The target is an endonuclease from Candidatus Magasanikbacteria, possibly a single domain of it.

Target sequence: MRGYLYLIRSYNCKRPYLGSCFDVEKRIKEHNCGKNKSTKGKGPWLLDKCWVFDDIVKARKAEYTIKKMKIKLSAEFIEKLVERPE

Starting nanobody, numbered sequentially along the chain: EVQLVESGGGLVQAGDSLRLSCTASGRISSNYVMAWFRQAPGKEREFVSVIRWRSGSTDYADSVRGRFSISADSAKNTVYLQMNSLKPEDTAVYYCAVFDVTYNSSGNPADLQAHWGQGTQVTVSS

Predicted starting complex, target first:
């Protein structure tokens, strides 16, 4: 079952949020309903970009690895890491 | 073990140009990605520019697009950041980074390791 890595942004928050899920549209609605501690109260959250993975385990590994860098995230940077050049 | 040495930082006036260099030593895989990040006082380290070593494909943060240019010299294991039309907002410590990326058969990252330089200060006065 496919998994997704996603980056979301809000006008009310300088910091974008990186996550992974099975269903991006449903997950963004959960963020906007306050179901995630890190994004609660800082919405509305909008999709910046998502990337498809073979399964959720791989998407979660990518999320974990990128978050451990502790940098301000950008779609441009993540794109270069996630998409194989050749 | 990989080591990164940045150079080229300094104090300049708004509108000036400056060229940063980052030389990698040690063993790096052929699939690596090199990038520049910057950190102003009291702010998070943010993305500036990235280059894929093998393909030469590049990208930039919107705030620097059209003013900054990233390039690489693979013979010297060196990446450059040409910074033109500098603004006071560009004042920061600039960090070079190398990302060793291992891809699975589907083309997604299976493993990712980051190596950071010590940083070089760029100060742009008005």
């Amino acid at each position: 079952m496919r998994g997704y890595l996603y980056l979301i942004r809000s006008y009310n928050c300088k910091r974008p949020y990186l996550g992974s899920c099975f269903d991006v549209e449903k997950r963004i609605k959960e963020h906007n309903c306050g179901k995630n501690k890190s994004t609660k109260g800082k919405g509305p959250w909008l999709l910046d970009k998502c990337w498809v993975f073979d399964d959720i385990v791989k998407a979660r590994k990518a999320e974990y690895t990128i978050k451990k860098m502790k940098i301000k995230l950008s779609a441009e940077f993540i794109e270069k890491l996630v998409e194989r050049p050749e | 073990e990989v080591q990164l040495v940045e150079s080229g930082g300094g104090l300049v006036q708004a509108g000036d140009s400056l060229r940063l260099s980052c030389t990698a030593s040690g063993r790096i895989s052929s699939n690596y990605v090199m990038a520049w990040f910057r950190q102003a006082p009291g702010k998070e380290r943010e993305f500036v520019s990235v280059i894929r070593w093998r393909s030469g494909s590049t990208d930039y943060a919107d705030s620097v697009r059209g003013r900054f240019s990233i390039s690489a010299d693979s013979a010297k294991n060196t990446v450059y950041l040409q910074m033109n039309s500098l603004k006071p907002e560009d004042t920061a410590v600039y960090y070079c980074a190398v990302f060793d990326v291992t891809y699975n058969s589907s083309g997604n990252p299976a493993d990712l390791q980051a190596h950071w330089g010590q940083g070089t200060q760029v100060t742009v006065s008005s």

All structures and binding effects here are computed predictions, not experimental measurements.

## Candidate 1: p.Asn104Asp

The edit p.Asn104Asp puts a negative charge in the binder's CDR3, where Asn104 hydrogen-bonds through its backbone to target Arg84. The candidate is expected to be a stronger binder than the starting design and becomes the template for further edits.

Asp104 forms a salt bridge with target Lys58, which probably outweighs repulsion from nearby target Asp54. Binder Ser106 takes over the backbone bond to Arg84.

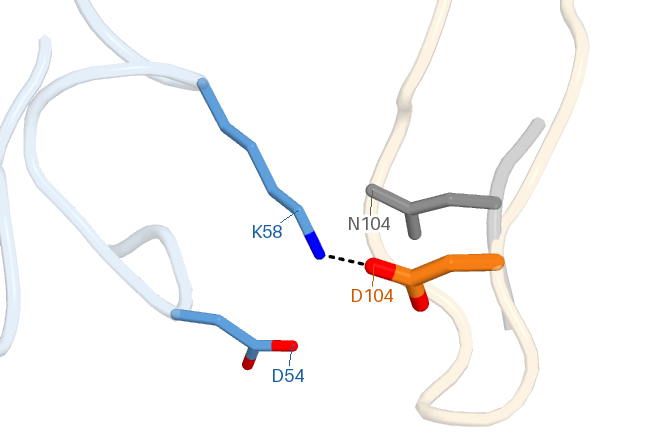
The edit p.Asn104Asp, with the old side chain gray, the new one orange, and target Asp54 and Lys58 blue. Each close-up shows one of several predicted models, with close polar atoms joined by dashes; the discussion ignores those that don't recur across predictions.

## Candidate 2: p.Asn108Asp

Also in CDR3, p.Asn108Asp replaces an amide that hydrogen-bonds to target Asp54. Expected binding is about the same, so the template stays.

Asp108 forms salt bridges with target Lys58 and Arg84 and touches Phe53. Its like charge next to target Asp54 may cancel these gains.

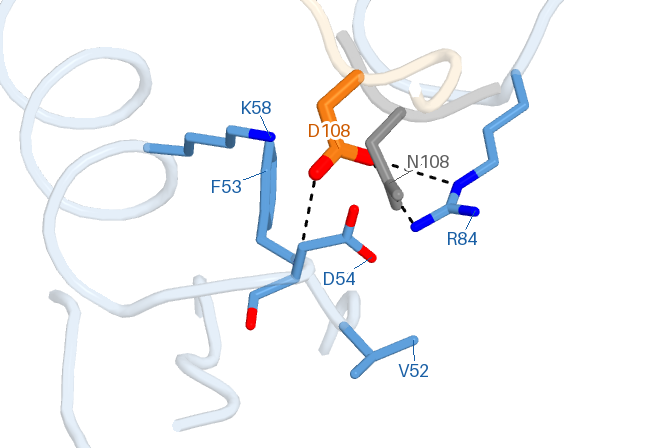
The edit p.Asn108Asp beside target Phe53, Asp54, Lys58 and Arg84.

## Candidate 3: p.Arg52Tyr

The CDR2 edit p.Arg52Tyr removes an arginine that forms a salt bridge with target Glu83 and hydrogen-bonds to the target backbone at Lys80 and Arg84. A much weaker binder is expected, and the edit is dropped.

The binding arrangement cannot be predicted reliably, so the new contacts are unknown. Losing a flexible, positive partner for Glu83 is a plausible cause.

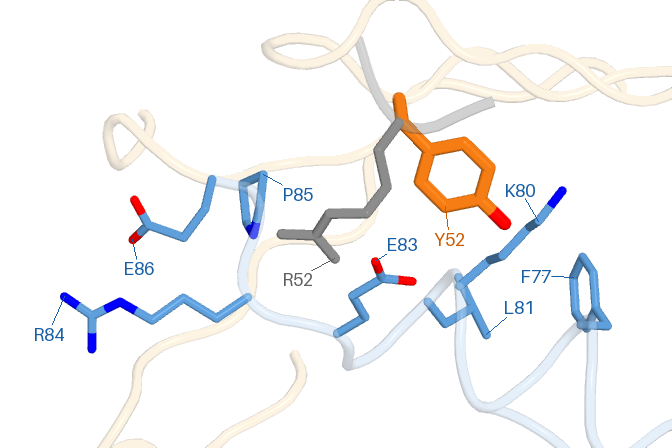
The edit p.Arg52Tyr with target Lys80, Glu83 and Arg84.

## Candidate 4: p.Asn108Tyr

With p.Asn108Tyr, an aromatic side chain replaces the binder asparagine that bonds to target Asp54. This candidate is expected to be a much stronger binder and is the new template.

Tyr108 lies against target Phe53, Asp54 and Lys58, and hydrogen-bonds to Arg84 and to both the backbone and side chain of Asp54. It likely succeeds by combining a broad packing surface with polar bonding, without aspartate's charge.

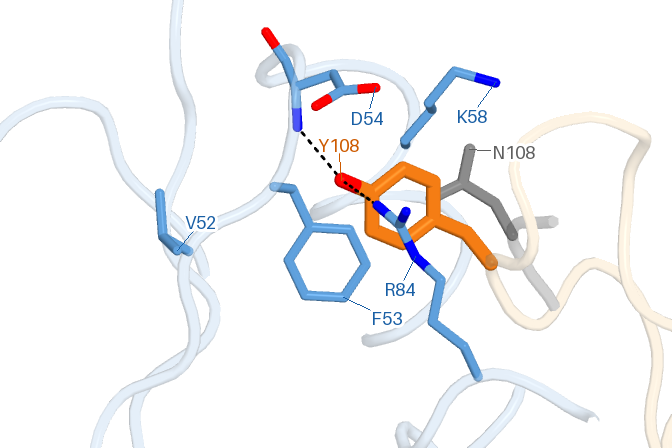
The edit p.Asn108Tyr near target Phe53, Asp54, Lys58 and Arg84, with the old binder overlaid on the new pose.

## Candidate 5: p.Val33Ile and p.Tyr108Asn

In CDR1, p.Val33Ile enlarges a residue touching target Lys80 and Leu81, while p.Tyr108Asn takes the ring away from target Phe53, Asp54 and Lys58. The pair is expected to give a far weaker binder and is discarded.

Ile33 contacts only Leu81. Asn108 still touches Phe53 and bonds to Asp54, but no longer reaches Lys58. Given candidate 4, the reversion could explain the loss; the isoleucine's own effect is unresolved.

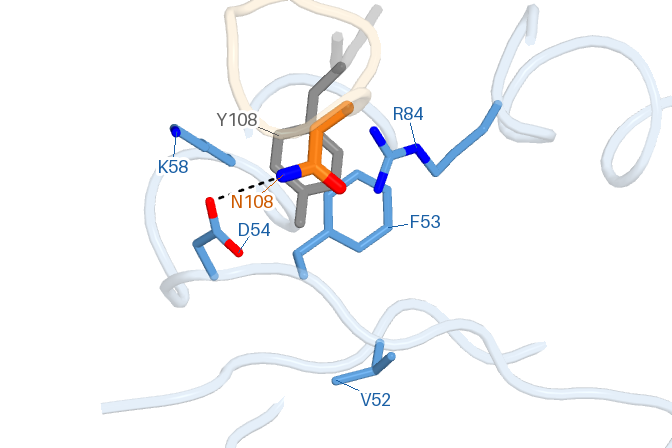
The edit p.Tyr108Asn with target Phe53, Asp54, Lys58 and Arg84.

## Candidate 6: p.Ser106Asp

The edit p.Ser106Asp alters a CDR3 residue whose backbone bonds to target Arg84. The candidate is expected to bind about as well as the template, which is retained.

Asp106 keeps that bond and adds a salt bridge to target Lys58. Binder Asp104 already pairs with this lysine, so another acid may add little.

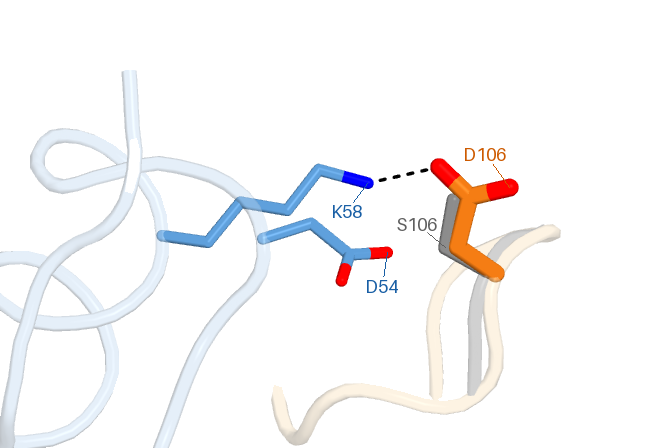
The edit p.Ser106Asp near target Asp54 and Lys58.

## Candidate 7: p.Val33Pro

Binder Val33 rests against target Lys80 and Leu81, and p.Val33Pro puts proline in its place. The result is expected to be a much weaker binder, so valine stays.

Pro33 only grazes those residues. Lost packing may be responsible, as may the constraint proline places on the CDR1 backbone.

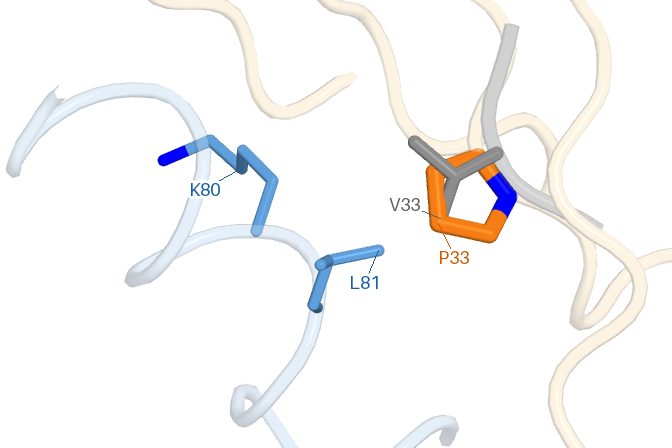
The edit p.Val33Pro opposite target Lys80 and Leu81.

## Candidate 8: p.Asp59Tyr and p.Tyr108Met

Here p.Asp59Tyr changes a CDR2 residue touching target Glu76, and p.Tyr108Met replaces the ring set against target Phe53, Asp54 and Lys58. A far weaker binder is expected, and neither edit is kept.

Tyr59 still touches Glu76, but Met108 contacts only target Val52, and the binder shifts on the target. Losing the interactions of Tyr108 is a likely contributor, though the two edits cannot be separated.

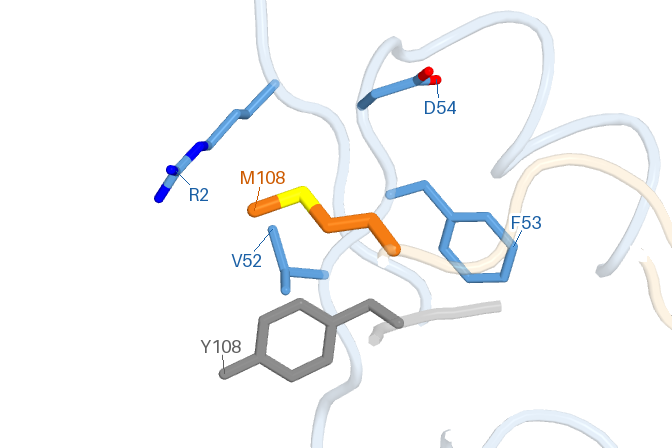
The edit p.Tyr108Met near target Val52, Phe53 and Asp54, with the old binder overlaid on the new pose.

## Candidate 9: p.Ser106Pro

The edit p.Ser106Pro replaces the CDR3 serine whose backbone bonds to target Arg84. Compared with the template, this is expected to be a much weaker binder, and it is set aside.

Pro106 preserves the bond, so its own contacts do not explain the drop. Proline may strain the loop, and distant contacts also change, including loss of the salt bridge from binder Arg65 to target Glu76.

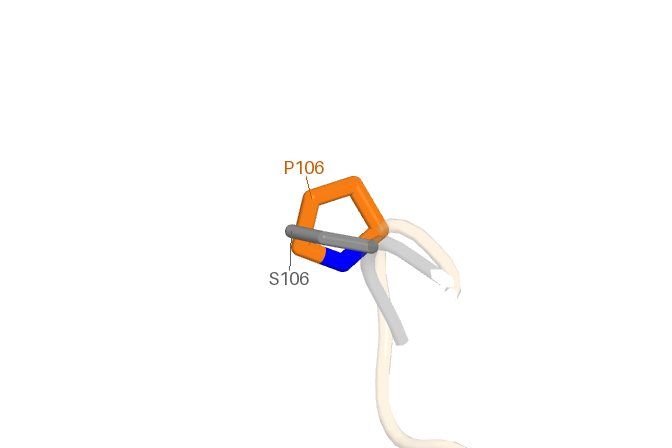
The edit p.Ser106Pro, with the old binder overlaid on the new pose and no target residue close enough to draw.

## Candidate 10: p.Arg52Lys and p.Leu112Val

In CDR2, p.Arg52Lys swaps the basic residue engaging target Lys80 and Glu83. In CDR3, p.Leu112Val shortens a side chain touching target Thr65, Met69 and Leu81. Together they are expected to make a stronger binder, and both enter the template.

Lys52 keeps the salt bridge and backbone hydrogen bond with Glu83. Val112 still touches Met69 and bonds through its backbone to Thr65, while binder Phe99 gains contact with target Ile71. The smaller residues may settle better, but neither edit can be credited alone.

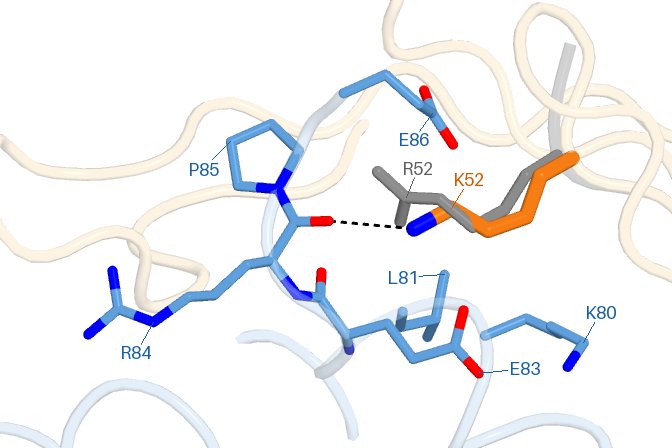
The edit p.Arg52Lys with target Lys80, Leu81 and Glu83.

## Candidate 11: p.Arg54Asn

The CDR2 edit p.Arg54Asn shortens and neutralizes a residue lying against target Glu86. Expected binding is essentially unchanged, and the template stands.

Asn54 scarcely reaches Glu86, and binder Ser55 also loses its packing there. This suggests that packing against the target's last residue contributes little.

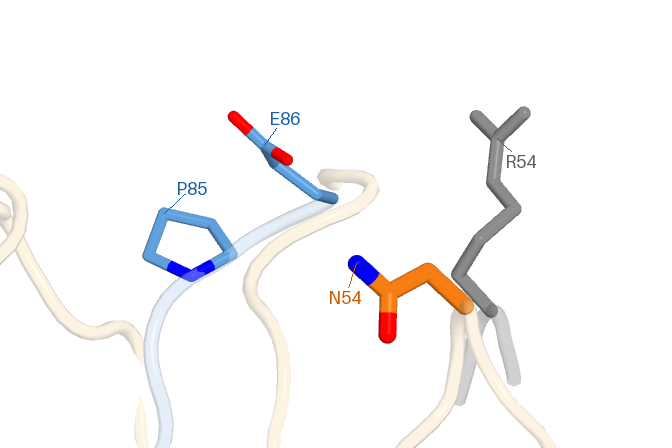
The edit p.Arg54Asn beside target Pro85 and Glu86.

## Candidate 12: p.Phe99Leu

Phe99 in CDR3 contacts a hydrophobic patch of target Met69, Ile71 and Phe77, and p.Phe99Leu trades its ring for a branched chain. The candidate is expected to be a weaker binder and is not adopted.

Leu99 reaches Met69 and Phe77 but misses Ile71, and binder Val112 loses contact with Met69. The larger ring appears to cover this patch better.

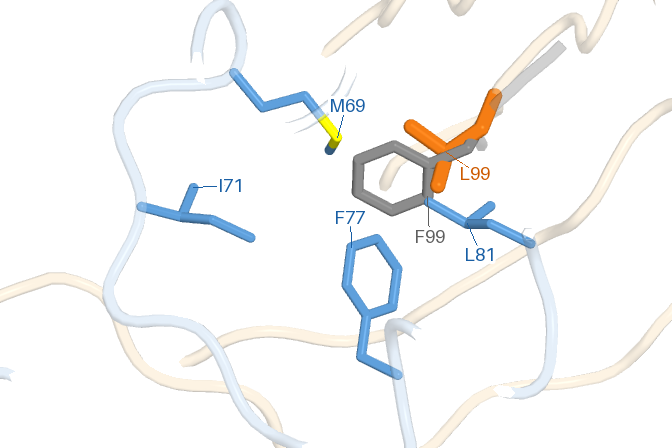
The edit p.Phe99Leu among target Met69, Ile71, Phe77 and Leu81.

## Candidate 13: p.Thr58Gln

The edit p.Thr58Gln lengthens a CDR2 residue that only brushes target Lys80. A comparable binder is expected, so threonine remains.

Gln58 makes equally little contact, and nothing changes elsewhere. The position seems too peripheral for this swap to matter.

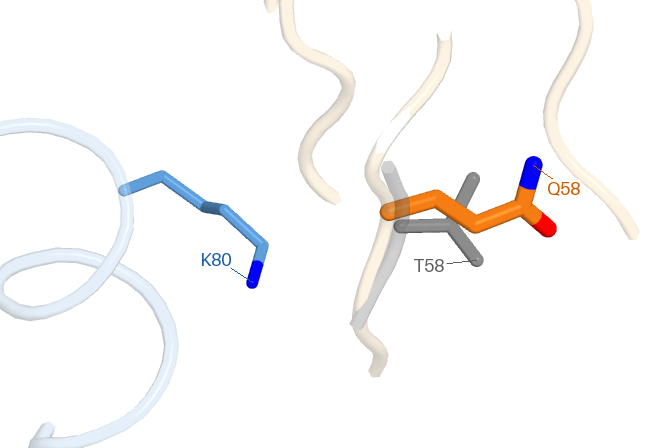
The edit p.Thr58Gln near target Lys80.

## Candidate 14: p.Val112Phe

With p.Val112Phe, a ring replaces the CDR3 valine that touches target Met69 and bonds through its backbone to Thr65. This candidate is expected to be a much weaker binder, leaving the template as it is.

Phe112 touches target Ala62, Thr65, Ile66, Met69 and Leu81, yet the backbone bond disappears and binder Phe99 leaves target Ile71. The bulk probably disturbs the surrounding fit: wider contact need not mean a better interface.

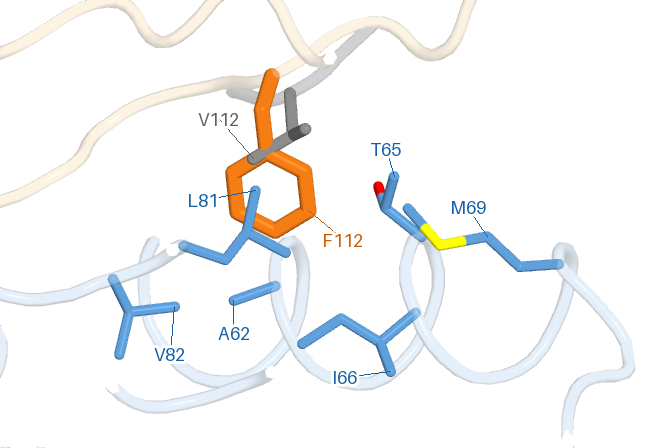
The edit p.Val112Phe near target Ala62, Thr65, Ile66, Met69 and Leu81, with the old binder overlaid on the new pose.

## Candidate 15: p.Tyr108Leu

The edit p.Tyr108Leu removes the binder tyrosine that lies against target Phe53 and Lys58 and hydrogen-bonds to Asp54. The expectation is a far weaker binder, so tyrosine is retained.

Leu108 still touches Phe53 and Lys58 but loses every interaction with Asp54, and binder Val33 loses its packing too. Hydrophobicity alone seems insufficient at position 108.

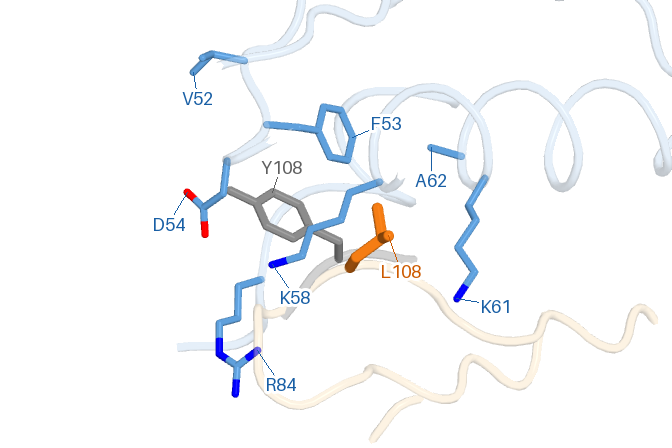
The edit p.Tyr108Leu with target Phe53, Asp54 and Lys58.

## Candidate 16: p.Tyr103Trp

In CDR3, p.Tyr103Trp enlarges a residue that touches target Pro85 and hydrogen-bonds to the target backbone at Leu81 and Glu83. It is expected to yield a weaker binder and is not carried forward.

Trp103 contacts target Leu81, Val82, Glu83 and Pro85 but makes neither hydrogen bond. The added packing apparently cannot replace those bonds, which probably depend on the tyrosine hydroxyl.

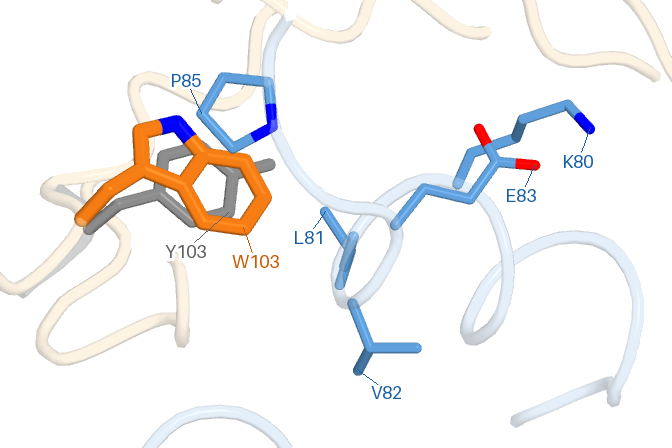
The edit p.Tyr103Trp against target Leu81, Val82, Glu83 and Pro85.

## Candidate 17: p.Ser55Leu

Ser55 in CDR2 touches and hydrogen-bonds to target Glu86, and p.Ser55Leu makes it nonpolar. The candidate is expected to be neither a stronger nor a weaker binder, and the template holds.

Leu55 keeps the contact without the bond, again suggesting that Glu86 matters little. Nearby changes may offset each other: binder Lys52 loses its salt bridge to target Glu83 but packs against it, and binder Ser57 bonds to it.

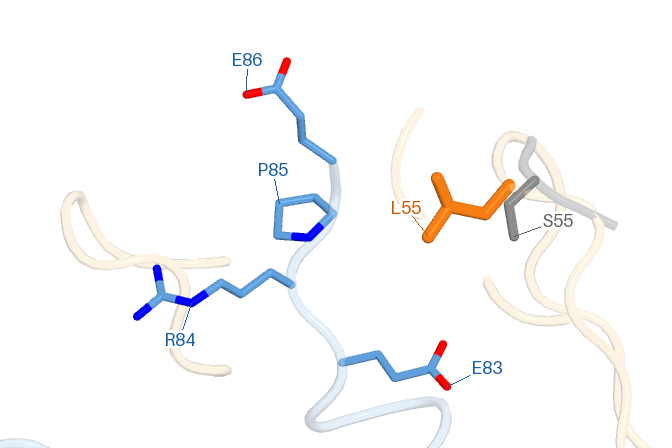
The edit p.Ser55Leu near target Glu83, Pro85 and Glu86.

## Candidate 18: p.Pro109Ala

The edit p.Pro109Ala removes a CDR3 proline resting on target Val82. A much weaker binder is expected, and the edit is rejected.

Ala109 makes only glancing contact with target Phe53, Leu81 and Val82. Proline likely fills this space and may also hold the loop so that binder Tyr108 sits well.

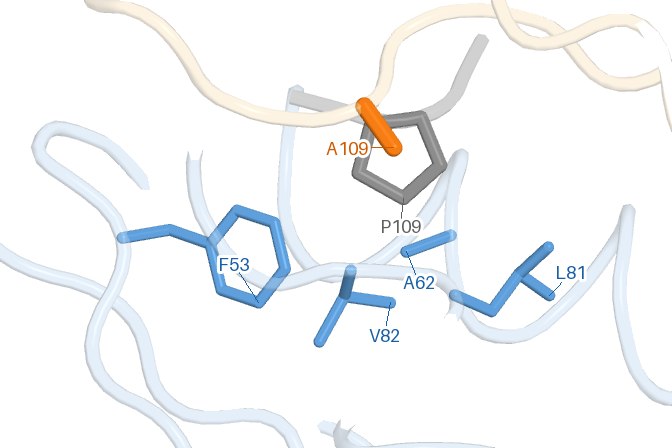
The edit p.Pro109Ala with target Phe53, Leu81 and Val82.

## The resulting design

The best design is candidate 10, carrying p.Arg52Lys, p.Asn104Asp, p.Asn108Tyr and p.Leu112Val. It is expected to be a much stronger binder than the starting nanobody, and its interface is predicted with confidence.

Final sequence: EVQLVESGGGLVQAGDSLRLSCTASGRISSNYVMAWFRQAPGKEREFVSVIKWRSGSTDYADSVRGRFSISADSAKNTVYLQMNSLKPEDTAVYYCAVFDVTYDSSGYPADVQAHWGQGTQVTVSS

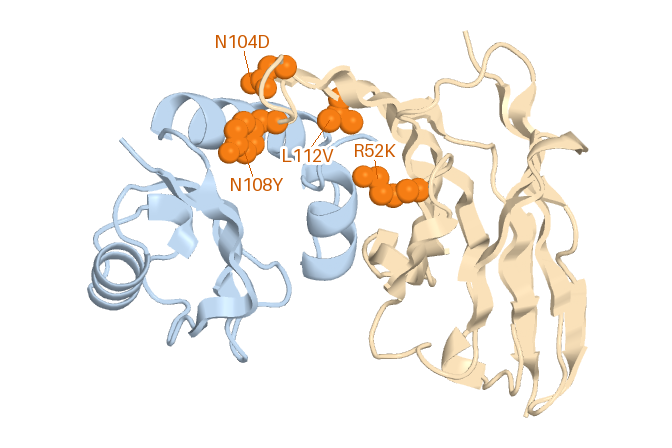
The whole final complex, with the target pale blue, the binder pale orange and the side chains that differ from the start as orange spheres.

## What this target wants

The predictions favor a CDR3 that combines packing with well-placed polar groups. Tyrosine at binder position 108 gives the clearest gain, against target Phe53, Asp54 and Lys58, and aspartate at 104 complements Lys58. Binder Tyr103 supplies hydrogen bonds to the target backbone, while Phe99, Pro109 and a modest aliphatic residue at 112 fit the hydrophobic surfaces.

In CDR2, the predictions favor a flexible, positive residue at 52, facing target Glu83. Binder framework residues Phe37, Phe47 and Trp116 cover target Ile71 and Phe77, although no edit tests them. The substitutions tried at binder positions 54, 55 and 58 make little difference, as does extra negative charge at 106.

On the binder, the predictions argue against aromatic bulk at 52 or 112, proline at 33 or 106, trimming Phe99 or Pro109, and giving up the hydrogen bonds of Tyr103 or Tyr108 for packing alone.